Engineer: The target is the RelE toxin of the RelE/RelB toxin-antitoxin system from Bacteroidales.

Target sequence: MKITIVPSERFKKSFKRLSRKYVSLKSDYLIFEQELIEDYELGISLGGGFRKVRLAIHSKSKGKSGGARIITYGLLLKIEEGVIILVDIYDKSEKETLTEKEYIKILQDFINNEL

Starting antibody Fv, numbered sequentially along each chain: VH: EVKLHQSGAELVNPGASVKISCKAPGYLFSSYSNEWVKQRPGHGLEWIGEIYAALDLINYNEKFKDKATFTADTSSNTAYMQLSSLTSDDSAVYYCAKGLYGYWGQGTTVTVSS VL: DIELTQSPSSMYASLGERVTITCKASQDIYGFLNWFQQKPGKSPKTLIYHANLLADGVPSRFSGSGSGQDYSLIISSLEFEDMGIYYCLQDTRWRSTFGGGTKLELK

Backbone model:
């Protein structure tokens, strides 16, 4: 399966903000990216093509509350070819999780404005 | 086997510029950062910097910020590094790489005539 | 910048010997330490990523260990094809740095 990973503008903004907070985030993301390429069904299904993936932040205090969460949306274009949209990334210790309605809104904005 | 393809060797005059290309398969181009590495004869590896085209991020090693310029062309799946104001110290093999655990270019030898 | 100190800078070893190469970082790098092998005239080849994960196609005689500031590359039983120069690289703080390299030669 050939997977193209496409970060949304929301994801890029959230990622840049979190990278100022966590010195390992670039390297944490690279681990995640490789895992996603190797397993395009990575994470927990939220329904409707959305998934939630845990991302360890290695420079984060070992006091817990997990690392970050990445919301993804998968599209199968044809046999052996797909696209995964990175919808958002958030630090679980900072904010409440996004709702299903919020995920859908972000995806609609991406499709309408960024594709 | 995934390989990055770099442009060919360059013989250039002092003060000139050179632009090295690095082509990846389309499905790989945006997935990992494109990194650039210098190796002078008889020396170790030296990190020049990286471009994460998908994330709109470019990071330069401070030593090279006035020497190297990174760009990318997504339509051709090609990353570029331009080296400016060349001197004999810039004579080296230059590598591109994607993801530090597997994908390297074959290297591009730059020779600055004295 | 994070400095990586590799030891030794060069060494001789016999076929079948256990070889250990070390890499010490000036600050915590959270396990983000990669190992590469470079043979004369060739591009570097990734051996180990993230301290202890073996890259695809790399023989199982190679392994990595370490955390924090102290990391090691181990070749459990040296083979003729393992001659070359070994480099460590750290990838944190938006700026990668290489170690100085370790030249491994057969006795």

Analyst: All structures and binding changes here are computed predictions, and none is a lab measurement.

Engineer: Does heavy-chain S33G with light-chain Y30H tend to improve or spoil binding?

Analyst: It is predicted to spoil it badly. Light-chain Y30, in CDR-L1, rests against target V23, H58 and S59, while heavy-chain S33, in CDR-H1, only grazes target L30. The variant cannot be placed reliably on the target. The smaller, more polar histidine may cover that patch poorly, but the two swaps can't be separated.

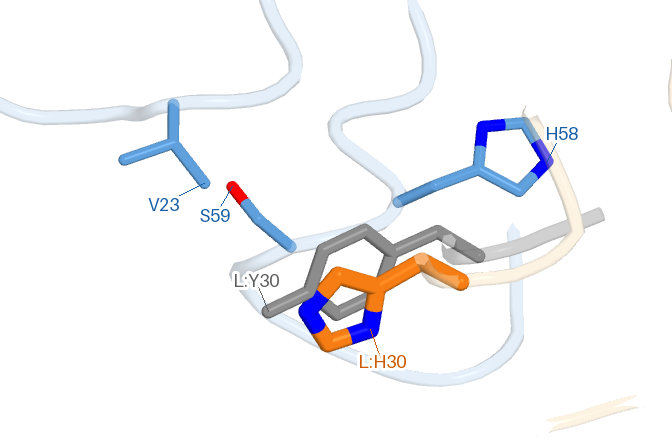
Light-chain Y30H beside target V23, H58 and S59, with the old side chain gray, the new one orange and target residues blue. Each close-up shows one of several predicted models, with close polar atoms joined by dashes; a bond that most other predictions lack is treated as absent in the text.

Engineer: Is binding impaired by light-chain Y49S?

Analyst: No, predicted binding is preserved. This framework tyrosine only brushes target Q34, and serine makes no lasting contact. Heavy-chain Y27 and Y101 also stop resting on target K2 and Q34, apparently at little cost. The starting sequence remains the working design.

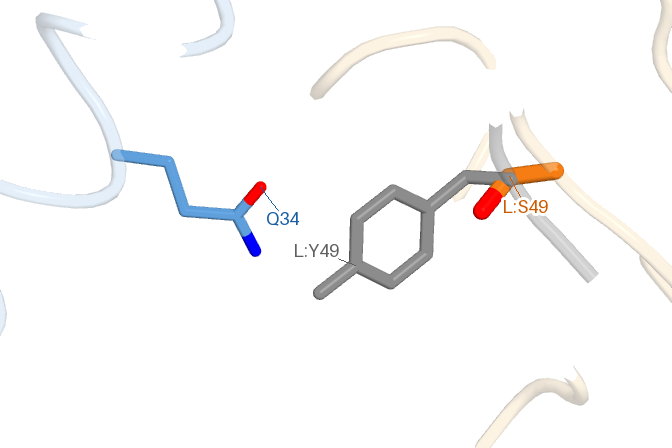
Light-chain Y49S near target Q34.

Engineer: If heavy-chain Y27R were built, would it beat the working design?

Analyst: Probably not; they'd be even. In CDR-H1, the tyrosine lies against target K2, whereas arginine just reaches target M1. Heavy-chain S31 gains a hydrogen bond to target E33, while heavy-chain Y32 loses its hold on target E33, Q34 and I37. Those changes may offset each other.

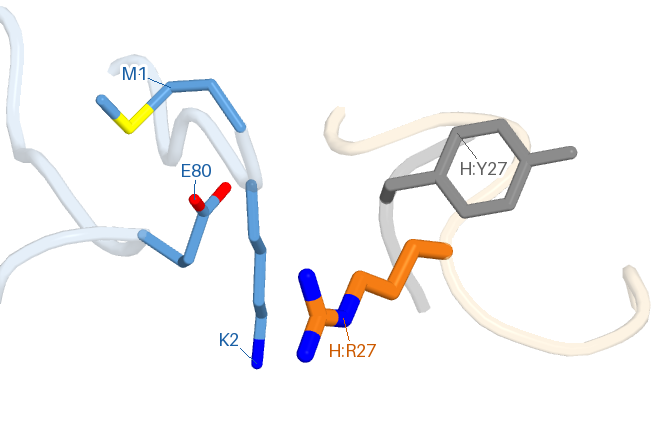
Heavy-chain Y27R near target M1, K2 and E80, with the old binder laid onto the new pose.

Engineer: What does light-chain Y30P with T92G do to binding?

Analyst: It tends to spoil it in the predictions. Proline keeps only target H58 from the tyrosine's patch, and position 92, in CDR-L3, touches the target lightly either way. Light-chain F32 also leaves target S24, H50 loses its hydrogen bond to target H58, and D91 its salt bridge to target K26. Losing the ring may loosen this whole side, though the flexible glycine could contribute.

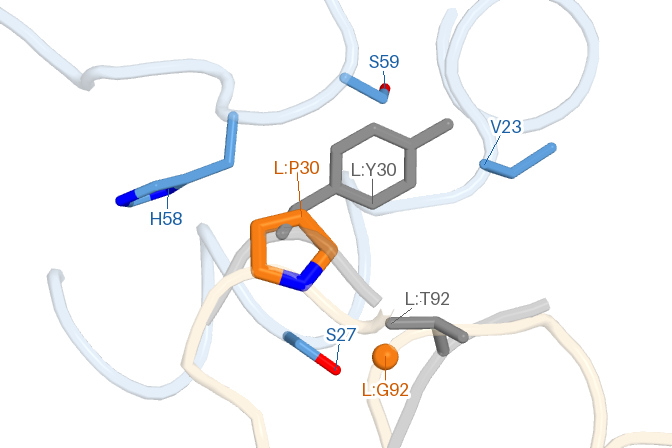
Light-chain Y30P and T92G with target V23, S27, H58 and S59.

Engineer: Does heavy-chain Y32G impair binding?

Analyst: Not at all; predicted binding is enhanced, and this becomes the working design. Glycine gives up the tyrosine's contact with target Q34 and I37 but keeps the backbone hydrogen bond to target E33, which needs no side chain. The contacts don't explain the gain. Perhaps removing the bulk lets CDR-H1 settle more comfortably against the helix.

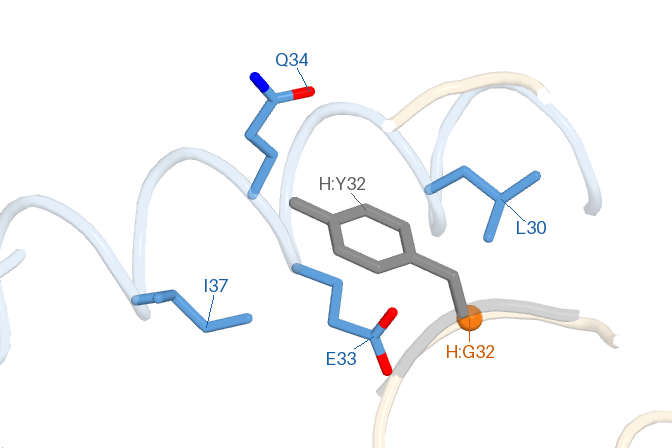
Heavy-chain Y32G with target L30, E33, Q34 and I37.

Engineer: Would adding heavy-chain S31T beat that?

Analyst: Probably not; the two come out level. Threonine keeps serine's contact with target E33 and, with its extra methyl, reaches target I37. Heavy-chain E35 gains a salt bridge to target K26, and heavy-chain Y27 slips off target K2. There is no net benefit, so serine stays.

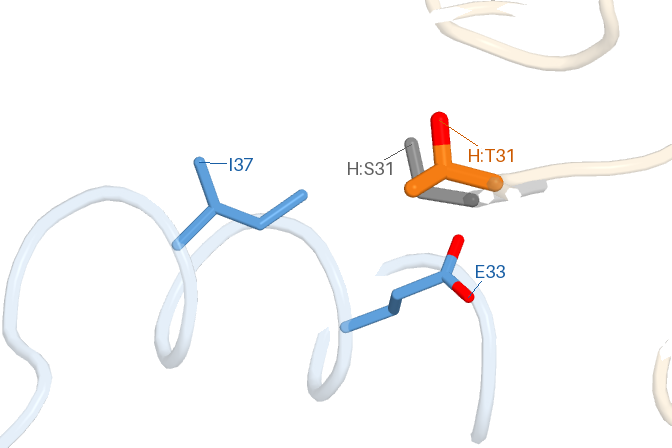
Heavy-chain S31T with target E33 and I37.

Engineer: Does heavy-chain Y52Q with light-chain Y30F help or hurt?

Analyst: It seems to do neither in the predictions. Phenylalanine covers target V23, H58 and S59 just as tyrosine does, suggesting the hydroxyl is dispensable. In CDR-H2, glutamine trades the tyrosine's contact with target L30 for glancing touches on target K26, Y29 and L30.

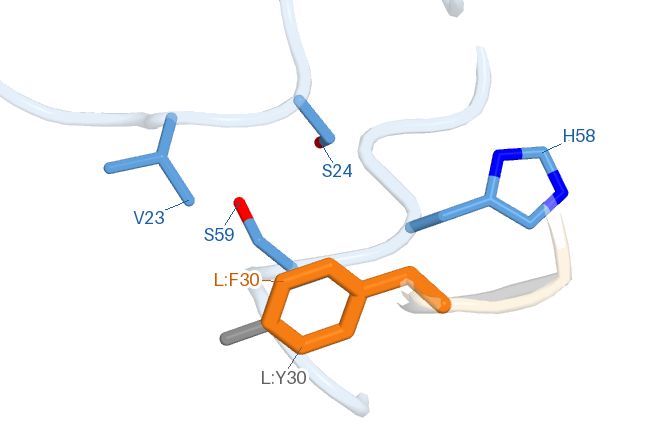
Light-chain Y30F with target V23, S24, H58 and S59.

Engineer: Is binding weakened by light-chain F32L?

Analyst: No, it is expected to hold. This CDR-L1 phenylalanine sits among target S24, S27, D28, I31 and H58. Leucine loses D28 and I31 but keeps the rest, and heavy-chain Y27 comes off target K2. A fairly large nonpolar side chain appears sufficient, though it offers no advantage.

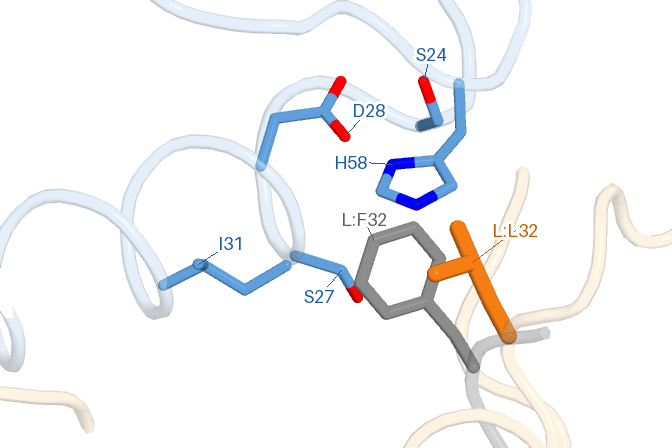
Light-chain F32L with target S24, S27, D28, I31 and H58.

Engineer: Would light-chain D91E with R93G outdo the working design?

Analyst: Probably not; they're predicted to tie. In CDR-L3, glutamate keeps the backbone hydrogen bond to target S27 but loses aspartate's side-chain bond to it and the salt bridge to target K26. Glycine exchanges arginine's contact and backbone pairing with target V23 for a backbone bond to target K26. Other contacts shuffle, with heavy-chain Y52 bonding to target Y29 and heavy-chain L57 leaving target F15. That salt bridge looks dispensable.

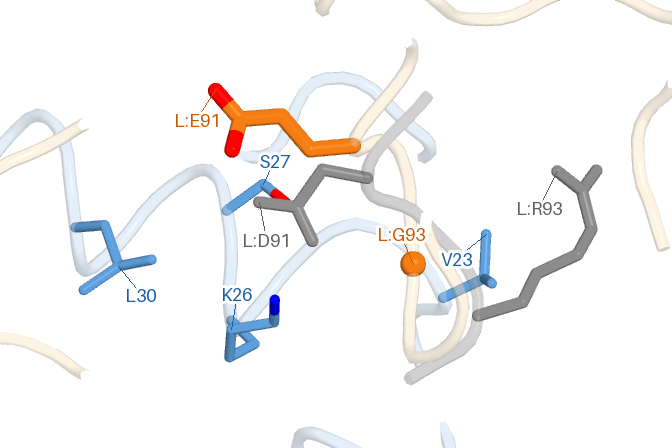
Light-chain D91E and R93G with target V23, K26, S27 and L30.

Engineer: Does light-chain Y30K improve binding or spoil it?

Analyst: The prediction is much worse. With lysine replacing the ring against target V23, H58 and S59, no dependable binding arrangement emerges. This swap comes alone, so the loss belongs to it. Since phenylalanine is tolerated while the histidine and proline variants suffer, I infer that this patch wants a broad, mostly nonpolar ring.

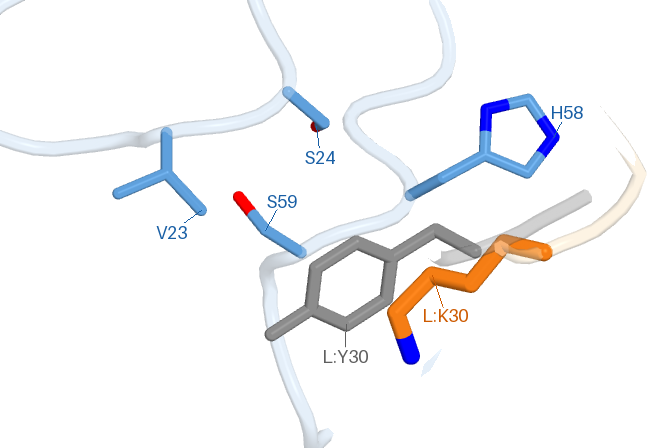
Light-chain Y30K with target V23, S24, H58 and S59.

Engineer: Is binding impaired by light-chain F32S with W94V?

Analyst: Yes, severely, as modelled. Serine only skims target S24 and S27, leaving most of the phenylalanine's site empty. In CDR-L3, tryptophan leans on target S19 and K26, while valine finds no stable partner. Light-chain D91 also loses its salt bridge to target K26 and backbone bond to target S27. Removing both large side chains probably strips too much contact, but neither swap is isolated.

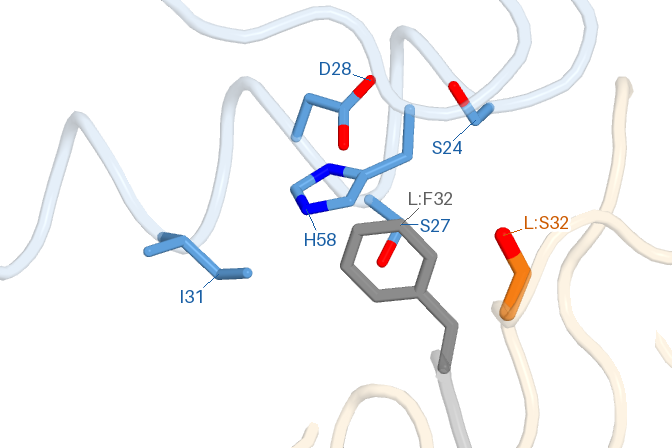
Light-chain F32S with target S24, S27, D28, I31 and H58.

Engineer: Would a variant with heavy-chain S30P and Y52R come out ahead?

Analyst: Probably not; expect a draw. Proline loses serine's faint contact with target T4 and I5. Arginine keeps the tyrosine's contact with target L30, lies along target K26 and hydrogen bonds to its backbone. Heavy-chain Y27 leaves target K2. With glutamine also tolerated, position 52 seems permissive.

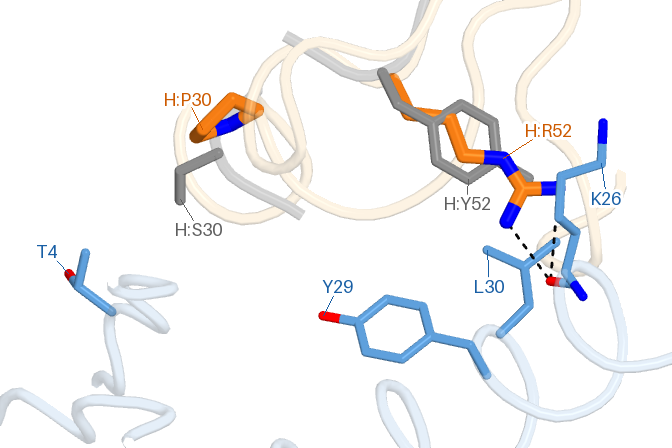
Heavy-chain Y52R and S30P with target T4, K26, Y29 and L30.

Engineer: Which way does light-chain D91S with W94Q move binding?

Analyst: It is predicted to improve it, and both swaps enter the working design. Serine keeps the backbone hydrogen bond to target S27, giving up the side-chain bond and the salt bridge to target K26. Glutamine only brushes target S19 and V23, where tryptophan leaned on S19 and K26. These losses don't explain the gain, and neither swap can take sole credit. The lighter CDR-L3 may simply fit better. Tryptophan being dispensable here also casts suspicion on F32S in the earlier pair.

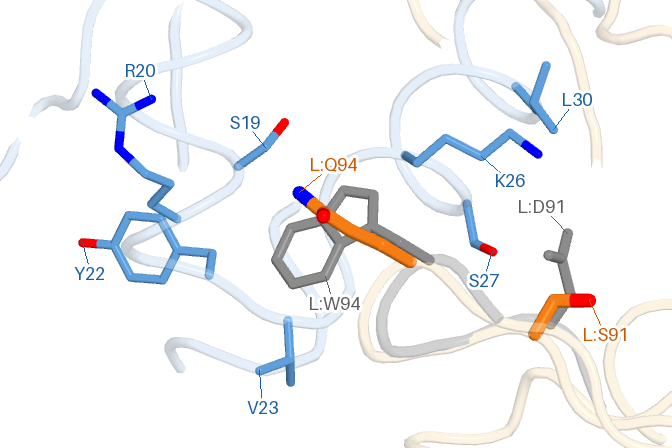
Light-chain W94Q and D91S with target S19, R20, Y22, V23, K26, S27 and L30.

Engineer: Does light-chain F32Y impair binding?

Analyst: No, computed binding is about the same. Tyrosine keeps most of phenylalanine's contacts, drops target I31, and adds hydrogen bonds to target H58 and to D28, including its backbone. Those bonds may only repay the cost of taking the hydroxyl out of water. Phenylalanine stays.

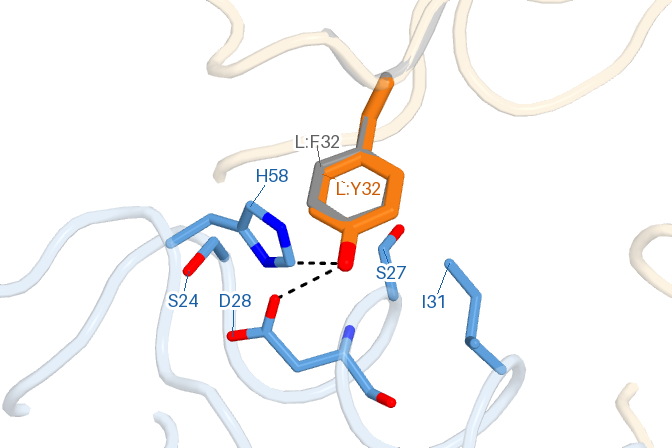
Light-chain F32Y with target S24, S27, D28, I31 and H58.

Engineer: Would heavy-chain L100M beat the working design?

Analyst: Probably not; they'd be evenly matched. Both nonpolar side chains reach from CDR-H3 to target L30, so they appear interchangeable. Heavy-chain Y52 gains a hydrogen bond to target Y29 without evident benefit.

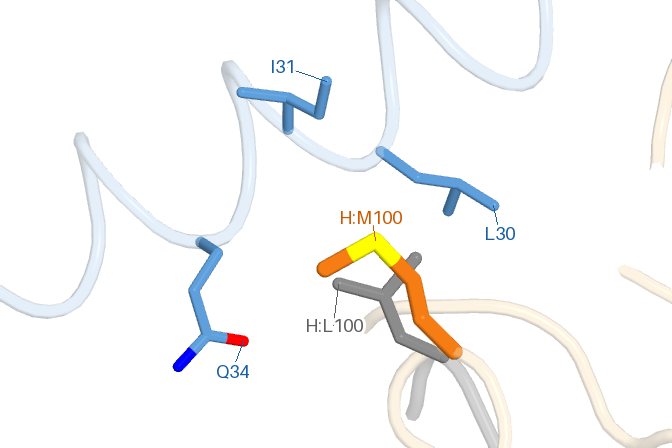
Heavy-chain L100M with target L30, I31 and Q34.

Engineer: Does light-chain F32Y with Q94P tend to help or harm?

Analyst: Predicted binding suffers. Tyrosine again bonds to target D28 and H58, though it leaves target S24. Proline trades glutamine's light touch on target S19 and V23 for one on K26. Light-chain Y30 and R93 lose their contact and backbone pairing, respectively, with target V23, and light-chain H50 no longer rests on target H58. Since F32Y alone is neutral, proline is the likelier cause, perhaps by constraining the CDR-L3 backbone.

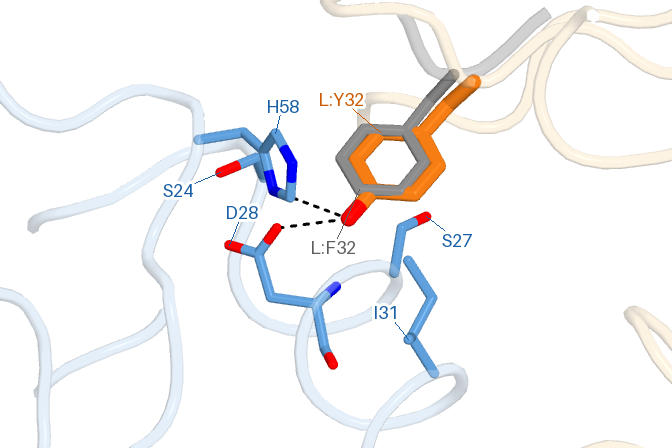
Light-chain F32Y, from the variant with Q94P, beside target S24, S27, D28, I31 and H58.

Engineer: Is binding impaired by heavy-chain A54H with light-chain F32Y?

Analyst: Yes, it is predicted to weaken. The tyrosine behaves as it does alone. In CDR-H2, histidine keeps alanine's contact with target P7 and adds hydrogen bonds to target Y29 and E33, but heavy-chain Y52 loses its own contacts with that same pair. Histidine probably crowds its neighbor, so the new bonds come at a price.

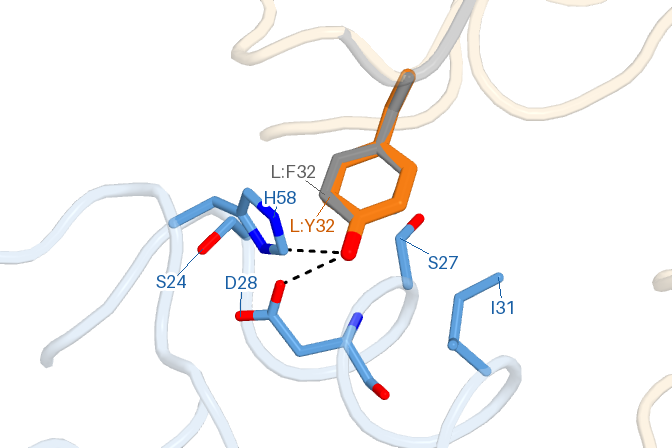
Light-chain F32Y, from the variant with heavy-chain A54H, beside target S24, S27, D28, I31 and H58.

Engineer: Which design is best overall?

Analyst: The one carrying heavy-chain Y32G and light-chain D91S and W94Q. It is predicted to bind far better than the start, with a confidently modelled interface.

Final sequence: VH: EVKLHQSGAELVNPGASVKISCKAPGYLFSSGSNEWVKQRPGHGLEWIGEIYAALDLINYNEKFKDKATFTADTSSNTAYMQLSSLTSDDSAVYYCAKGLYGYWGQGTTVTVSS VL: DIELTQSPSSMYASLGERVTITCKASQDIYGFLNWFQQKPGKSPKTLIYHANLLADGVPSRFSGSGSGQDYSLIISSLEFEDMGIYYCLQSTRQRSTFGGGTKLELK

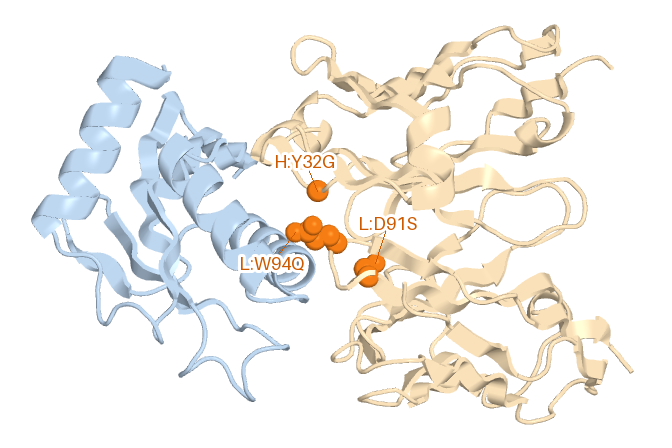
The whole final complex, with the target pale blue, the binder pale orange and side chains that differ from the start as orange spheres.

Engineer: What does this target want from a binder?

Analyst: The predictions favor a light chain with tyrosine or phenylalanine at 30, against target V23, H58 and S59, and a sizeable nonpolar or aromatic residue at 32, along the helix around target S27. Heavy-chain G32 and light-chain S91 suit positions that bond through their backbones, to target E33 and S27, with S91 favored alongside light-chain Q94.

On the heavy chain, L55 lies against target P7, F11, F15 and Y29, E35 and E50 form salt bridges with target K26, and D56 forms one with target K12. None of these is varied, so their importance is inferred from structure alone. Position 100 accepts leucine or methionine against target L30, and 54 seems best kept small.

The predictions disfavor lysine at light-chain 30 and, less certainly because they come in pairs, histidine or proline there, serine at light-chain 32, proline at light-chain 94 and histidine at heavy-chain 54. Extra hydrogen bonds alone bring no predicted gain here; the favored design keeps the CDR-L1 rings and trims bulk elsewhere.